# Mutating a minibinder against a phage tail assembly chaperone

Our target is the phage tail assembly chaperone TAC from Methylorubrum, or possibly one domain of it.

Target sequence: MKIQKVDAEKIENGAWVGEIPDMGDLRLKTKGLNNAGFRKLQQTLMAAVPRQDRHQGRLPPKVMDEISAKCLLNHALIDWENLEDENGQPIPYSKDQARAFLTDPAYRPFFDACVYAATVVGEEQAAADEADEGNSQTA

The site is mostly helical, with adjoining loops, and mixes hydrophobic, polar and charged side chains.

Our starting binder has 78 residues: MRTDRRLTDAELRRLYRLLWQYFGYFADVYSEAWRALREAPNVAALAEAIRRLSERYRSRDDPPAAEYLDAFEAEVRR

The two are predicted to dock like this:
Amino acid sequence: MKIQKVDAEKIENGAWVGEIPDMGDLRLKTKGLNNAGFRKLQQTLMAAVPRQDRHQGRLPPKVMDEISAKCLLNHALIDWENLEDENGQPIPYSKDQARAFLTDPAYRPFFDACVYAATVVGEEQAAADEADEGNSQTA
Amino acid sequence: MRTDRRLTDAELRRLYRLLWQYFGYFADVYSEAWRALREAPNVAALAEAIRRLSERYRSRDDPPAAEYLDAFEAEVRR
């Protein structure tokens, strides 16, 4: 029995997204938004919000953003390319740098780009699954 | 015509941000509203798709999602 190795990128099951609106040549590698880890953490953090901080089941936008940043950081954003500092120097991916960009309101465009990219990945996967289900049996 | 007006890049970026702000809590309605935004050929088609979603979520006993869909439709029509 031969032991098999699995590529770390294949384990993560992410995809690269480019052509992100208003983000130039930025490319983000993300998992889809509907992965089990993302939605489970989102639900867990939502349930932990004190009832007095809710308005008829709704969370304030700031609380929503804080939960979203944690979900993106831990369960969606994996890597990026073509991100530069003020001096034109590449900023390599790191989880600490991702946390800084996702939690600082000054970098809201980056947060929005991550949401967009993860949504694209999730919707493309869902569309492929629907095509397989609807197609092969009903013809 | 105004009913056939295509969404501008600026409007798309604004609406994508609002989608997450309004619906990021509601995985199913987020996906449906996202597909509506991405697929709609013009403002009128998008607004109608969002209105139909709102009616469906009210009939499914999910008033909070429907209320956000109504607010989102208003933003689409601006």

All structures and binding changes here come from computational assessment of predicted interfaces, not from measurement. Each step mutates the binder, working from the best design so far, called the reference.

## Step 1

Q: In binder helix 1, R17 salt-bridges target D112. W20 contacts target L33, F38, M64 and V115 and hydrogen-bonds to S68. Would R17N with W20L mature affinity?

A: No, predicted affinity erodes sharply, and no reliable pose emerges. The smaller side chains probably sacrifice both charge pairing and packing, though we cannot separate their effects.

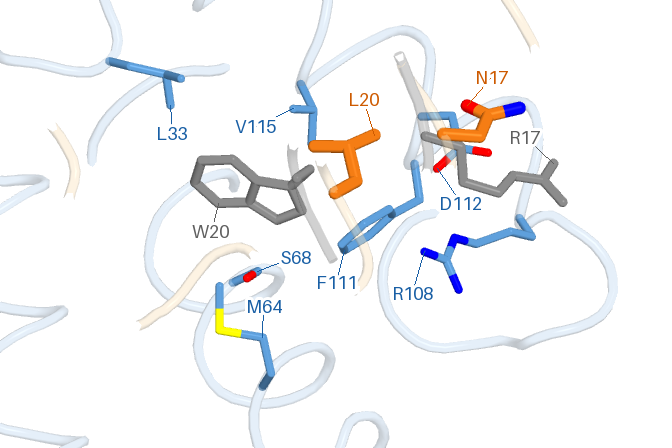
W20L and R17N on the earlier pose, with old side chains gray, new ones orange, and target residues, including L33, S68 and D112, blue. Each close-up shows one of several predicted models, with close polar atoms joined by dashes; only those that persist from model to model count as bonds in the text.

## Step 2

Q: Y30 in binder helix 2 touches target L33 and hydrogen-bonds to T119, while E67 in helix 4 grazes target R58. Do Y30L and E67D leave affinity intact?

A: No, computed affinity drops steeply, and the binder's placement is uncertain. Y30L is the likelier cause, since leucine lacks both ring and hydroxyl.

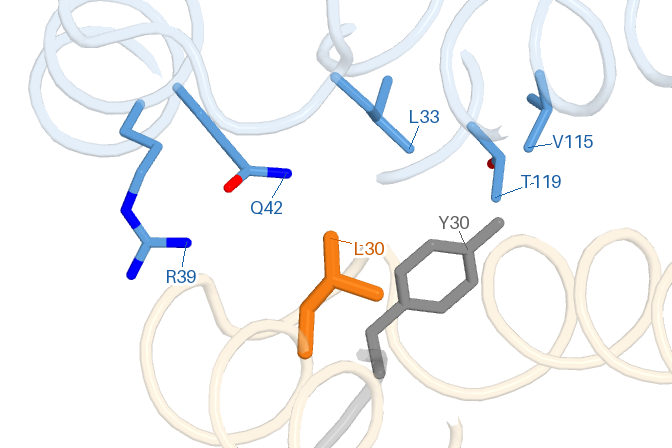
Y30L near target L33, V115 and T119.

## Step 3

Q: Does Y30N alone, at that same contact with target L33 and T119, favour or disfavour binding?

A: It strongly disfavours predicted binding, leaving no convincing pose. Asparagine can hydrogen-bond, but presumably lacks tyrosine's reach and packing surface.

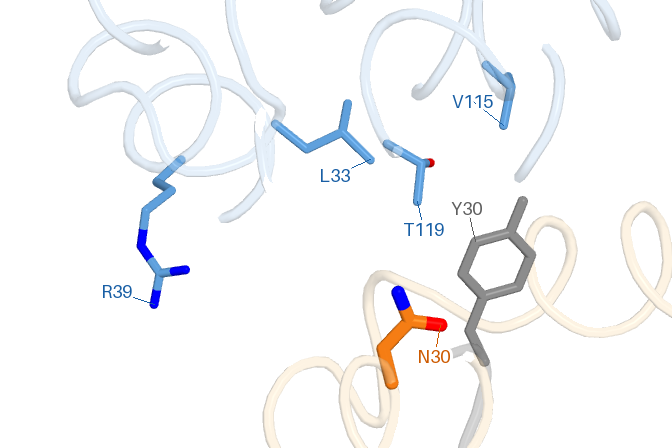
Y30N beside target L33, R39 and T119.

## Step 4

Q: D9 in binder helix 1 has no steady target contact. Would D9E count as affinity-maturing?

A: Yes, it matures predicted affinity. E9 rests against target D22 and hydrogen-bonds to its backbone, so the extra methylene seems to supply reach. Binder Y68 also gains a hydrogen bond to target R58. D9E joins the reference.

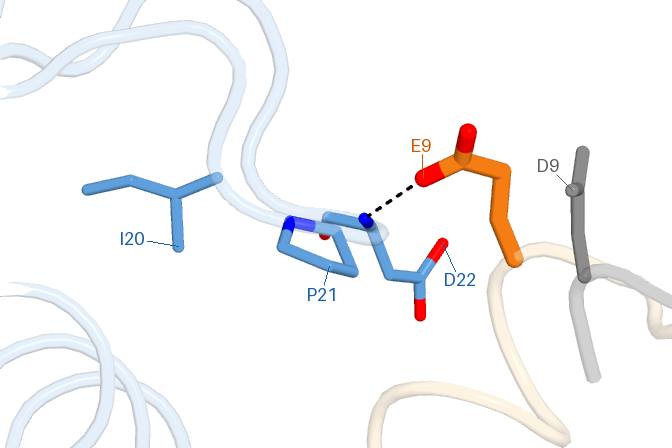
D9E beside target I20, P21 and D22.

## Step 5

Q: A10 in binder helix 1 brushes target D22, and R38 in helix 2 skims target Y116, V120 and E124. Do A10R and R38F leave affinity unchanged?

A: No, modelled affinity actually increases, and both mutations carry forward. R10 only grazes target D22, as binder F38 does target Y116, so the contacts do not explain the gain.

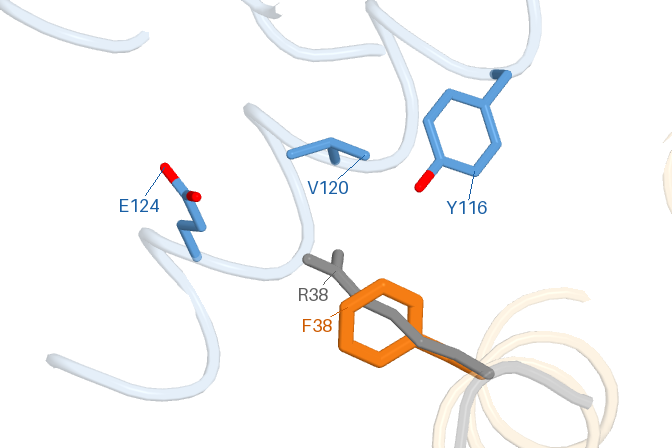
R38F near target Y116, V120 and E124.

## Step 6

Q: In binder helix 1, R13 salt-bridges target D22, which R10 hardly reaches. Do R10N and R13L favour or disfavour binding?

A: They heavily disfavour predicted binding, and no dependable complex appears. Losing the salt bridge is a plausible cause, but neither mutation is tested alone.

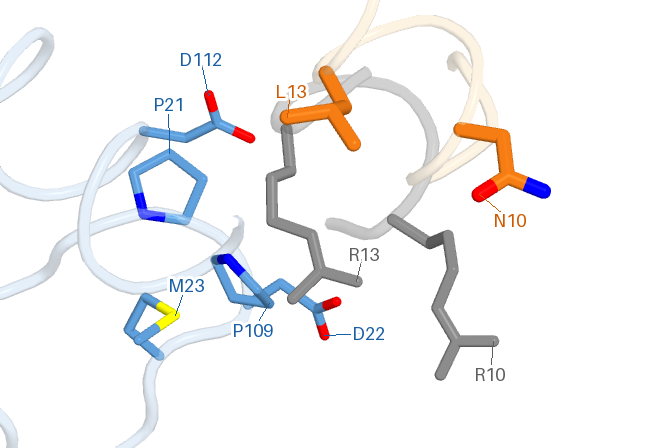
R13L and R10N on the earlier pose, near target P21, D22 and M23.

## Step 7

Q: Binder W20 nestles among target L33, F38, F111 and V115. Binder loop residue Y25 meets target Q42 and M46, hydrogen-bonding to S68 and the M64 backbone. Would W20P with Y25F mature affinity?

A: No, expected affinity erodes severely, with no trustworthy pose. Proline removes the indole and may distort helix 1, which could mask any effect of Y25F.

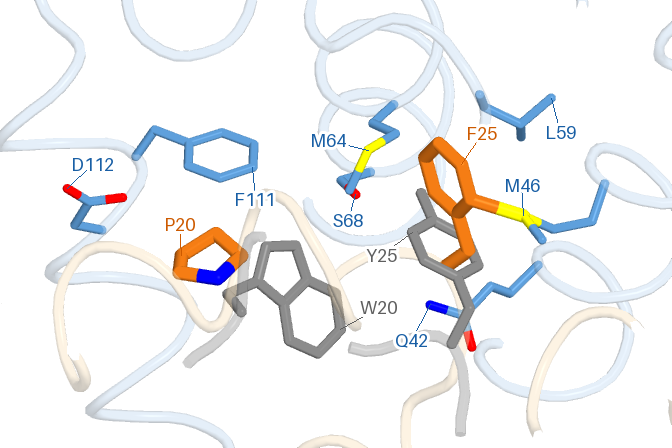
Y25F and W20P among target M46, M64, S68 and F111.

## Step 8

Q: Q21 in binder helix 1 lightly touches target M64 and R108, while R35 in helix 2 salt-bridges target E123 and E130. Does affinity survive Q21Y and R35Y intact?

A: No, predicted affinity falls far, and the pose is unresolved. Neutral tyrosine cannot replace those salt bridges, although bulk at position 21 might also hurt.

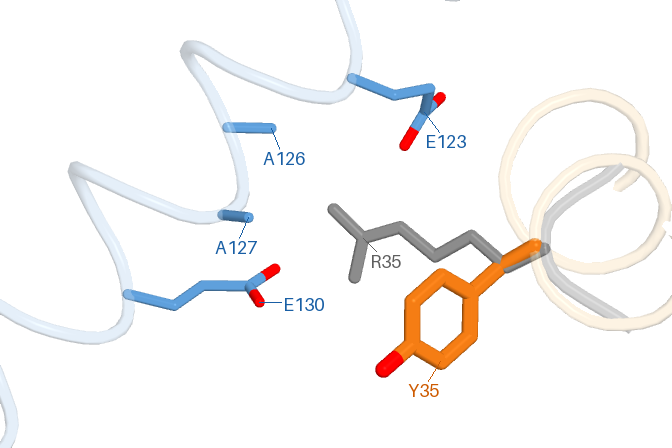
R35Y on the earlier pose, facing target E123 and E130.

## Step 9

Q: W34 in binder helix 2 lies across target Y116, T119, V120 and E123. Does W34N help or hinder binding?

A: It greatly hinders modelled binding, and the binder cannot be placed reliably. A small polar amide probably cannot cover this stretch of target helix as an indole does.

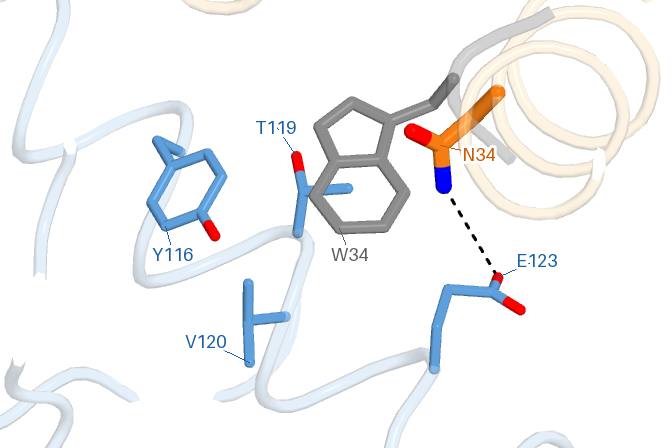
W34N against target Y116, T119, V120 and E123.

## Step 10

Q: Binder R13 pairs with target D22. Would R13K be an affinity-maturing mutation?

A: No, predicted affinity stays about flat. Lysine retains the packing and salt bridge, suggesting that either long, positive side chain serves. The reference keeps R13.

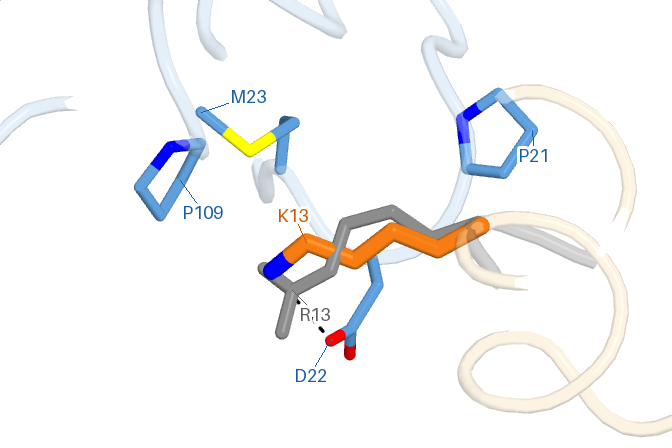
R13K beside target P21, D22 and M23.

## Step 11

Q: Binder E9 hydrogen-bonds to the backbone of target D22. Does E9R preserve affinity?

A: No, computed affinity plunges, with no credible pose. Simple charge attraction would suggest otherwise, so perhaps arginine's size or hydrogen-bonding geometry is unsuited to this backbone contact.

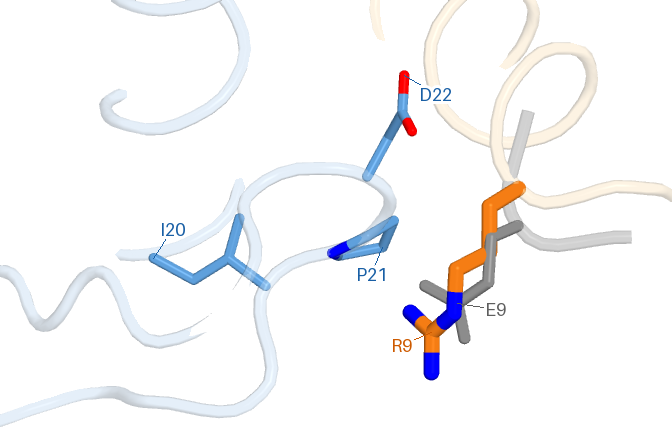
E9R near target I20, P21 and D22.

## Step 12

Q: Binder E9 holds the target D22 backbone, while Y25 hydrogen-bonds to target S68 and the M64 backbone. Do E9Q and Y25F favour or disfavour binding?

A: They favour predicted binding, and both enter the reference. Q9 keeps the backbone bond, so negative charge seems unnecessary there. F25 loses its hydrogen bonds but retains packing with target Q42, M46 and M64 and adds I67. This largely nonpolar patch may suit phenylalanine, though neither mutation can take sole credit.

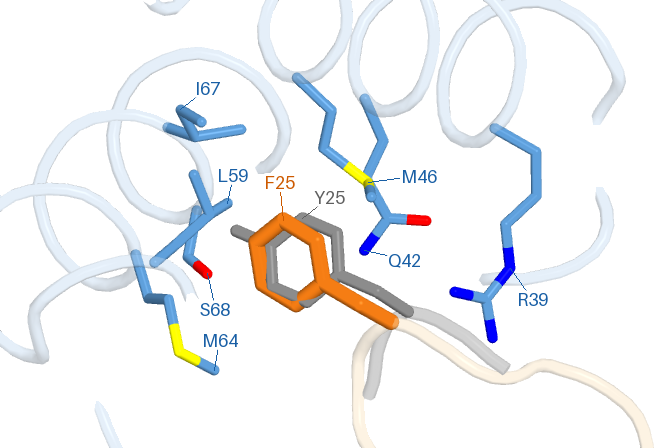
Y25F among target Q42, M46, M64 and I67.

## Step 13

Q: Binder R17 pairs with target D112 near positively charged R108, and Y30 contacts target L33 and T119. Would R17K with Y30H mature affinity?

A: No, modelled affinity erodes badly, leaving the pose in doubt. Histidine may be too short, as seems true of leucine and asparagine here, but lysine could contribute.

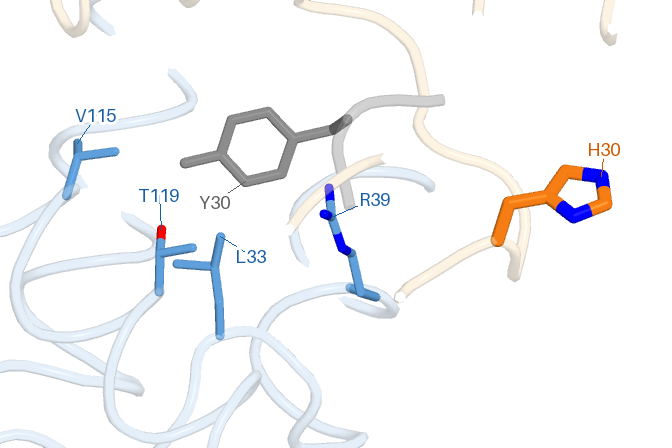
Y30H on the earlier pose, near target L33 and T119.

## Step 14

Q: Binder R10 grazes target D22, while W20 sits against target L33, F38, F111 and V115. Do R10K and W20R leave affinity intact?

A: No, predicted affinity drops sharply, and no clear pose results. Putting a charge into that hydrophobic pocket is the likelier culprit, although the mutations are not separated.

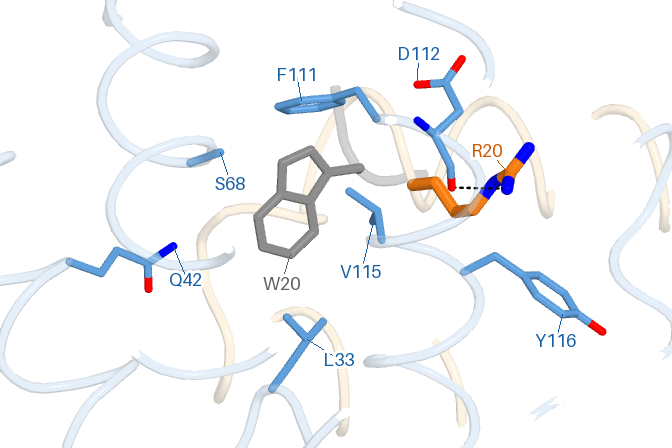
W20R among target L33, S68, F111 and V115.

## Step 15

Q: L12 in binder helix 1 leans on target P21. Does L12Y favour or disfavour binding?

A: It strongly disfavours computed binding. Y12 still contacts target P21, but binder Q9 shifts its packing from target D22 to P21, and W20 loses target F111. The larger ring may nudge the helix out of its best fit.

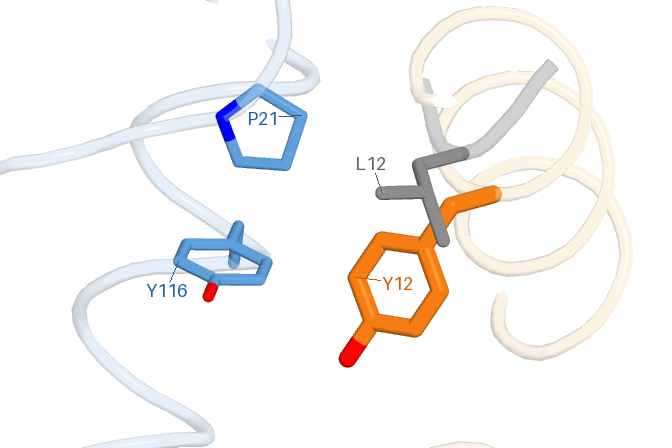
L12Y beside target P21 and Y116.

## Step 16

Q: Y68 in binder helix 4 rests against target R58 and hydrogen-bonds to it. Would Y68R mature affinity?

A: No, predicted affinity erodes greatly. R68 sits close to target R58 and the pose shifts, consistent with repulsion between positive charges.

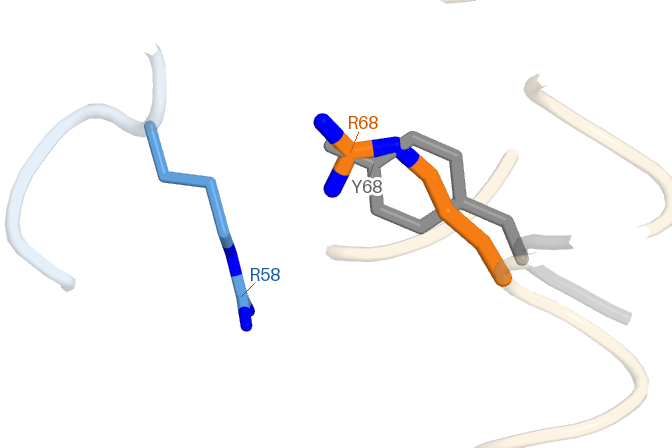
Y68R beside target R58, with the old binder laid onto the new pose.

## Step 17

Q: Binder F25 contacts target Q42, M46, M64 and I67, while R35 pairs with target E123 and E130. Do F25M and R35M preserve affinity?

A: No, expected affinity falls steeply, without a reliable pose. Methionine offers neither a flat ring nor a charge, and either loss could matter.

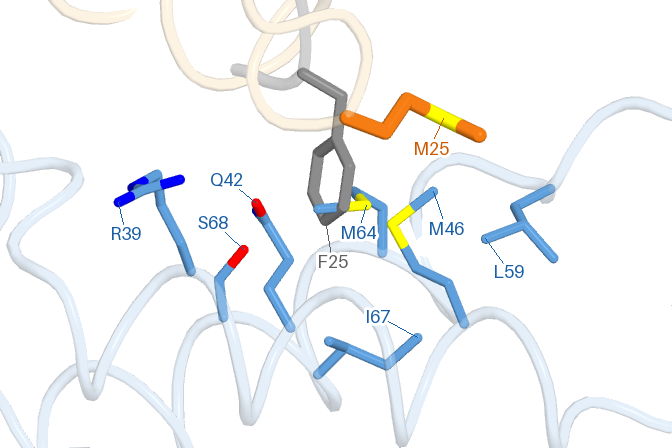
F25M among target Q42, M46, M64 and I67.

## What this target wants

The best design comes from step 12. It carries D9Q, A10R, Y25F and R38F relative to the start, and is predicted to bind far better, with a confidently modelled interface.

Final sequence: MRTDRRLTQRELRRLYRLLWQYFGFFADVYSEAWRALFEAPNVAALAEAIRRLSERYRSRDDPPAAEYLDAFEAEVRR

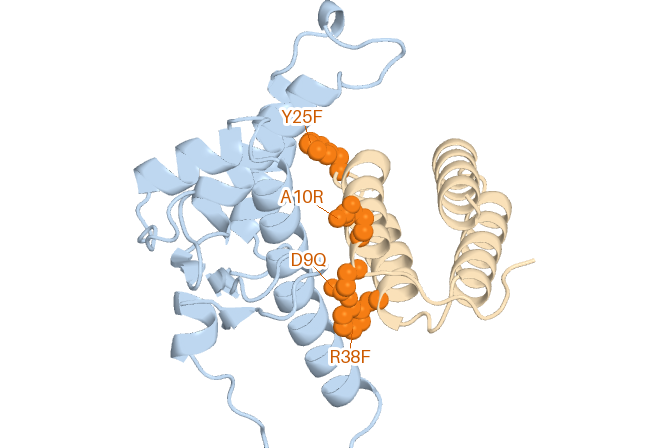
The final complex, with the target pale blue, the binder pale orange and side chains that differ from the start as orange spheres.

The predictions favour an aromatic core on the binder: W20 in the pocket around target L33 and F111, F25 against target M46 and M64, and Y30 and W34 around target T119. Only for Y30 and W34 do single mutations support this. Binder G24 adds backbone hydrogen bonds to target R39 and Q42.

Around that core, they favour positive side chains facing target acids: arginine or lysine at 13 for target D22, R17 for target D112, and R35 for target E123 and E130. At the edges, they prefer glutamine or glutamate at binder position 9, leucine at 12 and tyrosine at 68. A10R and R38F help as a pair, for unclear reasons.

The predictions argue against shrinking the core aromatics, putting proline or charge at 20, neutralising the salt bridges, adding bulk at 12, or placing arginine at 9 or 68.